# A minibinder against human prolyl-tRNA synthetase associated domain-containing protein 1

The target was human putative prolyl-tRNA synthetase associated domain-containing protein 1. Its site combined a loop with backbone available for pairing, a hydrophobic patch, and charged side chains of both signs.

Target sequence: MAGAELGAALEQRLGALAIHTEVVEHPEVFTVEEMMPHIQHLKGAHSKNLFLKDKKKKNYWLVTVLHDRQINLNELAKQLGVGSGNLRFADETAMLEKLKVGQGCATPLALFCDGGDVKFVLDSAFLEGGHEKVYFHPMTNAATMGLSPEDFLTFVKMTGHDPIILNFD

Starting 94-residue minibinder: GRSNREPRTAIFLIIDDRRLVVTATPLTKPEDEGKNEVVIELWSGDRLADTITQTVDDDEDLKELLIFLKRRAKKGNGGKKDAEYLGFEDLDIN

All structures and binding effects described here were predicted, and none was measured.

Initially, the binder's fourth strand paired with target Ile71 and Leu73, its first helix covered target Phe89, and its arginines met target Glu33 and Glu34. Each candidate was made from the current lead, beginning with this design. Residues below belong to the binder unless labelled as the target's.

## The helix end and third strand

Arg47Tyr/Arg72Thr/Lys75Val ranked about level with the start and was not kept. Position 47, on the fourth strand, lost its salt bridge to target Glu33, while Thr72 on the helix hydrogen-bonded to target Gln103. Val75 still touched target Phe30 and Gln103 but could not pair with target Glu92. Arg71 took over that bridge, perhaps compensating.

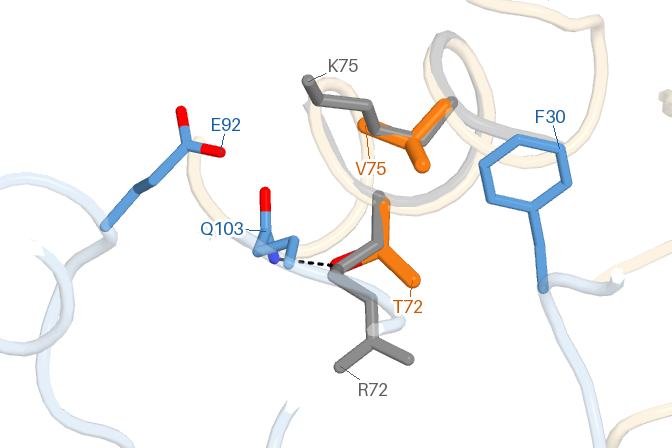
Lys75Val and Arg72Thr near target Phe30, Glu92 and Gln103, with old side chains gray, new ones orange and target residues blue. In every panel, a dashed line is a polar contact in that particular model; the text goes by what most predictions agree on, which may be fewer bonds.

Leu42Gln ranked better and became the current lead. On the third strand, leucine had rested against target Thr31, which the more polar glutamine only grazed. These contacts did not explain the gain.

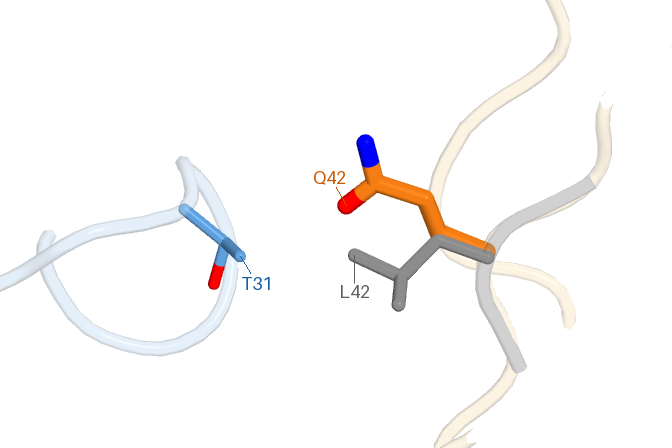
Leu42Gln beside target Thr31.

## The paired strand

With Thr51Arg/Thr53Ile/Phe68Tyr, the modelled interface improved slightly, and all three were carried forward. Both strand positions kept their backbone pairing, and the longer Arg51 added a hydrogen bond to target Gln70. On the helix, Tyr68 preserved the ring contact with target Phe89, while its hydroxyl allowed a hydrogen bond to target Gln103. No single substitution could be credited.

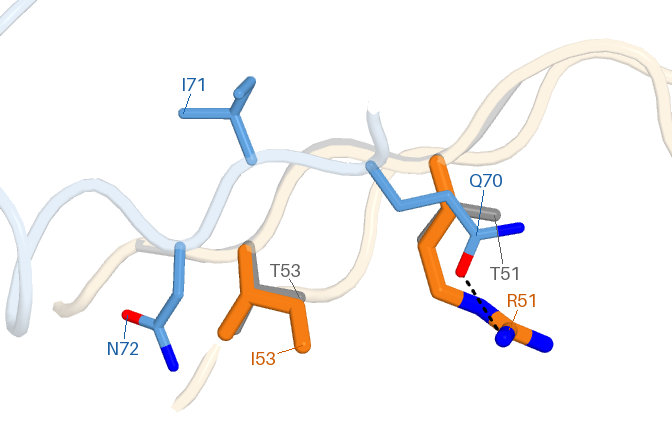
Thr53Ile and Thr51Arg with target Gln70, Ile71 and Asn72.

Arg51Leu/Ile53His/Glu64Asp ranked far worse. It changed two residues paired with the target loop and shortened a helix residue at the edge of target Lys53's reach. The binder could no longer be placed reliably, leaving the cause unresolved.

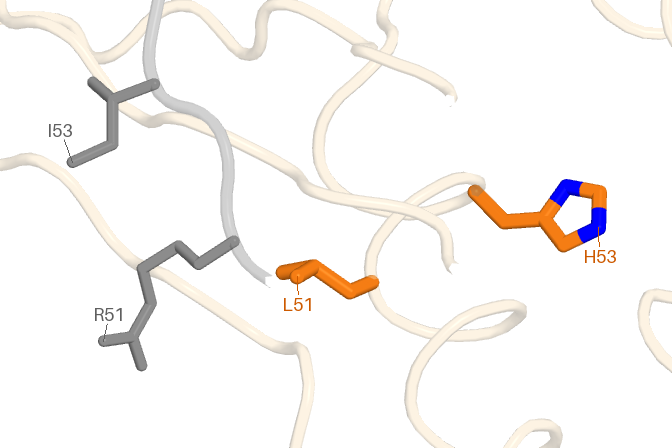
Ile53His and Arg51Leu, with the old binder laid onto the new pose and no target residue near enough to draw.

Arg51Ser was expected to be a weaker binder. The small serine gave up arginine's packing and hydrogen bond with target Gln70, along with the backbone bond to target Ile71. This suggested that the side chain helped seat the strand, a role that new helix contacts apparently could not replace.

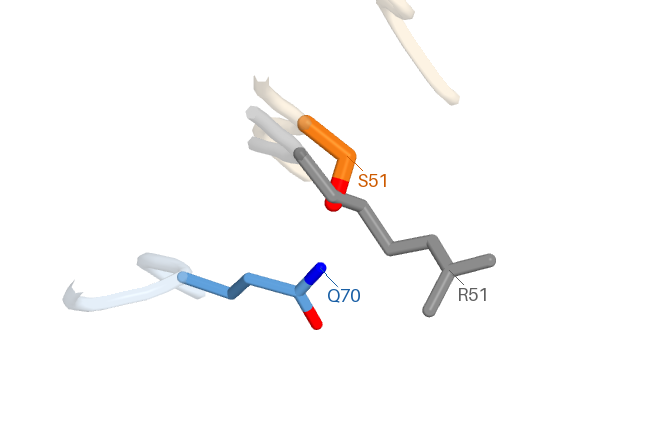
Arg51Ser beside target Gln70.

## The helix and the acidic patch

Lys75Ile left the ranking essentially unchanged, so lysine stayed. Isoleucine maintained the contacts with target Phe30 and Gln103, and Arg71 again picked up target Glu92, implying that the charge at 75 was replaceable. Arg51's hydrogen bond to target Gln70 also disappeared without evident cost.

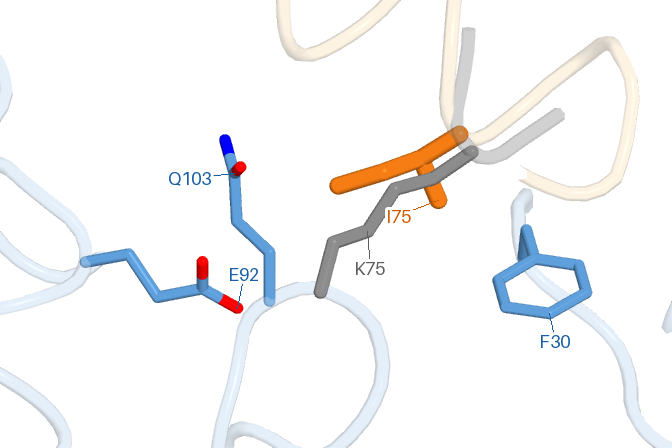
Lys75Ile among target Phe30, Glu92 and Gln103.

The modelled interface deteriorated sharply with Arg18His/Leu65Trp/Tyr68Ile. On the second strand, the shorter, mostly neutral histidine lost arginine's salt bridge to target Glu34. On the helix, Trp65 lay against target Arg88 instead of target Phe89, which Ile68 scarcely reached. Both lost charge pairing and poorer hydrophobic cover could have contributed.

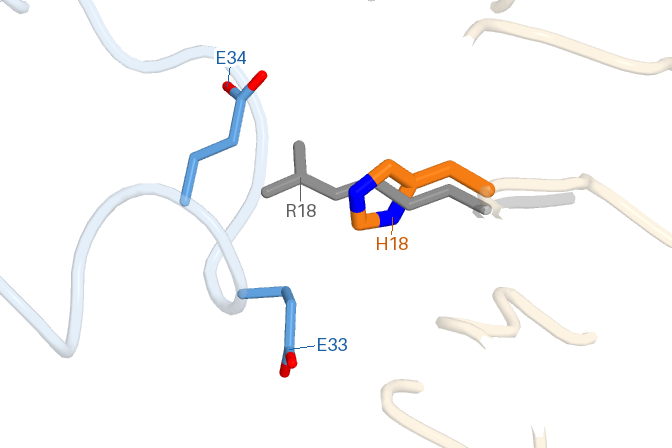
Arg18His near target Glu33 and Glu34.

Gly76Ile ranked higher and was adopted. Glycine had made only marginal contact with target Phe30 and Glu34, whereas isoleucine settled against target Thr31, and Arg72 gained a hydrogen bond to the backbone of target Phe30. The side chain probably filled unused space, and replacing a flexible glycine may also have steadied the helix.

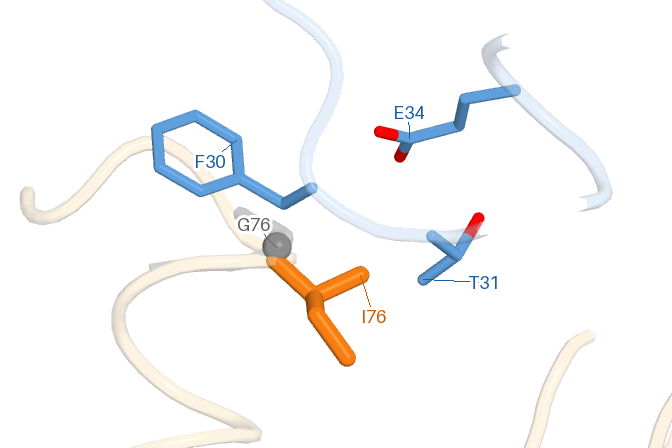
Gly76Ile with target Phe30, Thr31 and Glu34.

## The hydrophobic patch and its charged border

With Arg18Asp/Ile52Tyr/Gln54Phe, the modelled interaction got weaker. The new rings broadened the fourth strand's contacts, Tyr52 reaching target Leu50 and Ile71, and Phe54 reaching target Phe89. However, Asp18 lost the bridge to target Glu34 and put a negative charge beside target Glu33, while Asp57 lost its bridge to target Arg88. Electrostatic costs may have outweighed any packing benefit.

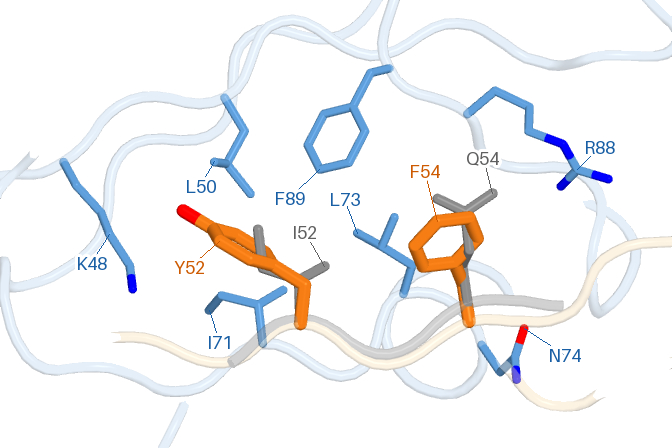
Ile52Tyr and Gln54Phe with target Lys48, Leu50, Ile71, Leu73, Asn74, Arg88 and Phe89.

Arg18Lys/Arg51His/Asp61Trp ranked far lower. Lys18 preserved the bridge to target Glu34, and His51 still bonded to target Gln70, though it lost backbone pairing with target Ile71. On the helix, Trp61 touched target Gly85 and Arg88 but forfeited aspartate's salt bridges to target Lys55 and Arg88. Asp57 lost its bridges too, making the collapse of this charged network a plausible cause.

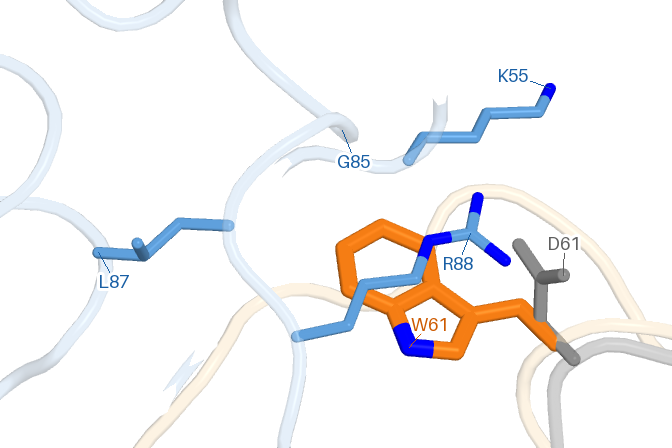
Asp61Trp near target Lys55, Gly85, Leu87 and Arg88.

Tyr68Met ranked worse than the current lead. Methionine touched target Phe89 and Asp91 but lost tyrosine's packing and hydrogen bond with target Gln103, and Leu65 came away from target Phe89. A rigid ring with a polar tip seemed to suit this position better than a flexible chain.

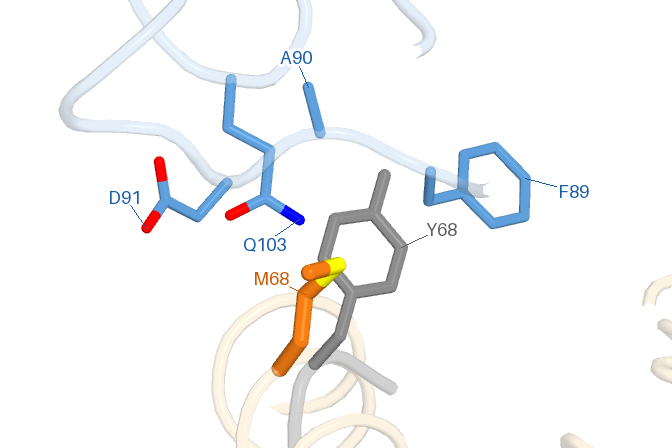
Tyr68Met with target Phe89, Ala90, Asp91 and Gln103.

Arg18Lys/Arg51Tyr/Tyr68Trp was expected to be a much weaker binder. The replaced residues had engaged target Glu34, Gln70, Phe89 and Gln103, spanning much of the site. Bulky rings might have fitted poorly, but the predicted placement was too uncertain to interpret.

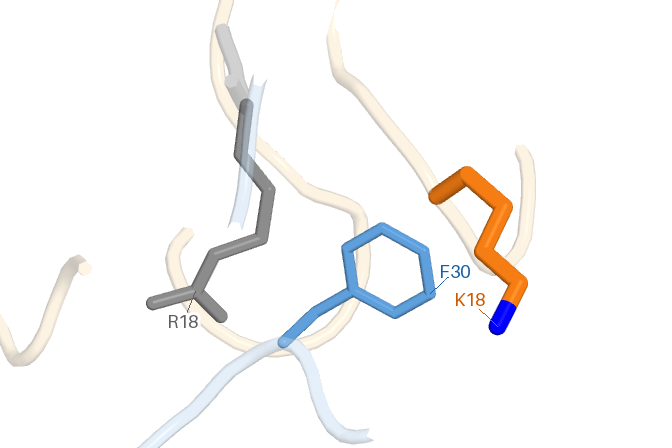
Arg18Lys and target Phe30, with the old binder laid onto the new pose.

## The sheet face and the interface rim

Gln42Leu/Ser44Ala/Leu86Ile made the modelled interaction stronger and became the current lead. Leu42 contacted target Thr31, as glutamine by then also had. Ala44 exchanged serine's hydrogen bond to target Glu33 for simple packing, and Arg18 gained a bridge to that glutamate, possibly a favorable trade. Position 86, on the fifth strand, had no persistent target contact before or after. Since glutamine had earlier outranked leucine at 42, the reversal was not necessarily helpful in itself.

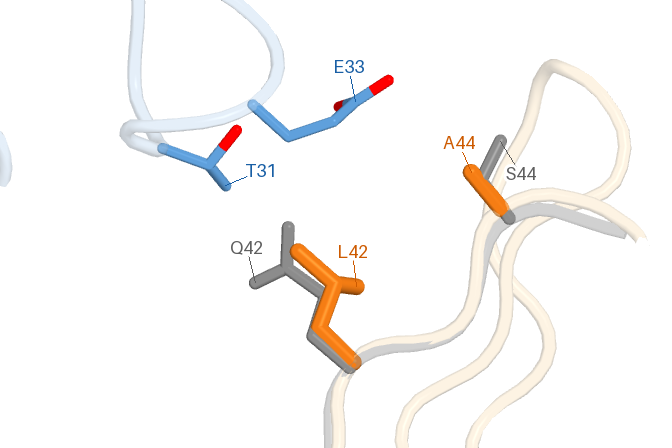
Gln42Leu and Ser44Ala beside target Thr31 and Glu33.

Gln54Asn ranked about the same and was set aside. The shorter amide stayed against target Leu73 and added a hydrogen bond to the backbone of target Leu87, while Arg47 lost its bridge to target Glu33. Gain and loss may have cancelled.

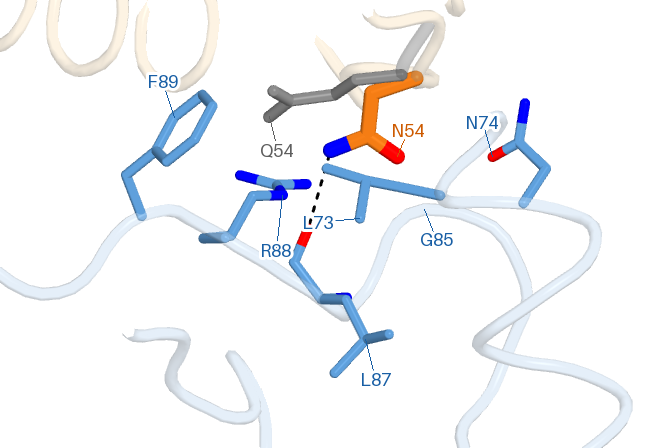
Gln54Asn with target Leu73, Asn74, Gly85, Leu87, Arg88 and Phe89.

With Ala44Arg/Val56Trp/Lys75Leu, the modelled interface deteriorated greatly. Arg44 gained a bridge to target Glu33, and Leu75 lost the one to target Glu92, this time without Arg71 stepping in. On the fourth strand, Trp56 pressed against target Arg88, which valine had hardly reached, while Asp57 lost its bridge to that arginine and Asp61 its packing. The large ring may have disturbed this cluster, although its effect was not isolated.

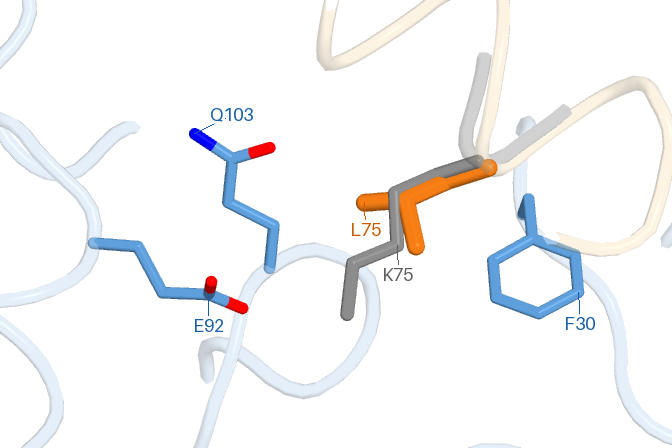
Lys75Leu near target Phe30, Glu92 and Gln103.

Ile15Lys/Arg72Pro/Ala83Pro ranked much lower. Lys15 gave the first strand a new bridge to target Glu34, and loop position 83 remained without stable contact. Pro72 lost arginine's hydrogen bond to target Phe30, while Lys75 left target Phe30 and Gln103, and Ile76 shifted from target Thr31 to target Phe30. Proline lacks the backbone NH that a helix needs, so local distortion was a likely contributor.

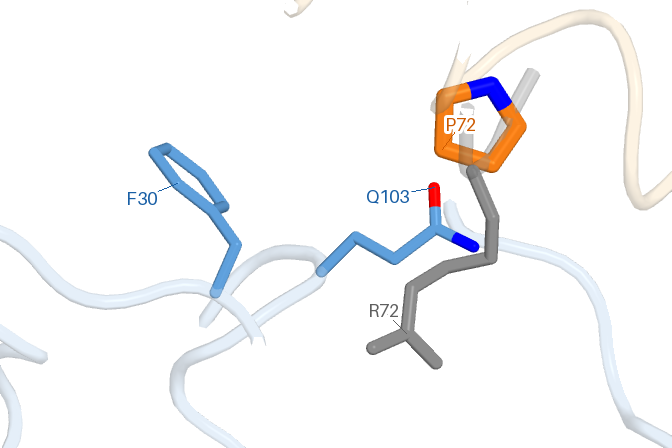
Arg72Pro with target Phe30 and Gln103.

## The whole interface

The best design was the candidate that introduced Gln42Leu/Ser44Ala/Leu86Ile. It ranked far better than the start and had a confidently predicted interface. Its net substitutions were Ser44Ala/Thr51Arg/Thr53Ile/Phe68Tyr/Gly76Ile/Leu86Ile.

Final sequence: GRSNREPRTAIFLIIDDRRLVVTATPLTKPEDEGKNEVVIELWAGDRLADRIIQTVDDDEDLKELLIYLKRRAKKINGGKKDAEYIGFEDLDIN

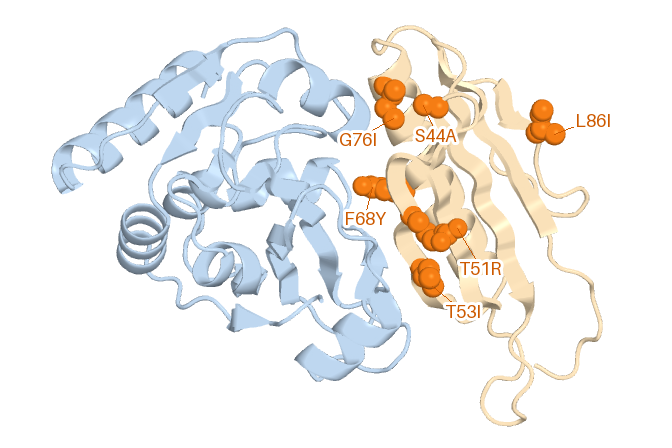
The final complex, with the target pale blue, the binder pale orange and side chains that differ from the start as orange spheres.

The predictions favored a strand paired with target Ile71 and Leu73 through positions 51 and 53, with arginine rather than serine lying along target Gln70. They favored hydrophobic cover for target Phe89 from Ile52, Leu65 and Tyr68, the tyrosine also reaching target Gln103, and isoleucine rather than glycine at 76, against target Thr31. Around this core, the better designs matched charges: Arg18 faced target Glu33 and Glu34, while Asp57 and Asp61 faced target Lys55 and Arg88. Position 75 tolerated isoleucine or valine, and position 54 a shorter amide.

The features to avoid were less certain, since they came from combined substitutions: negative charge at 18, tryptophan crowding target Arg88, and proline within the helix. In the models, new contacts seldom made up for disturbing the strand pairing, the hydrophobic cover or the matched charges.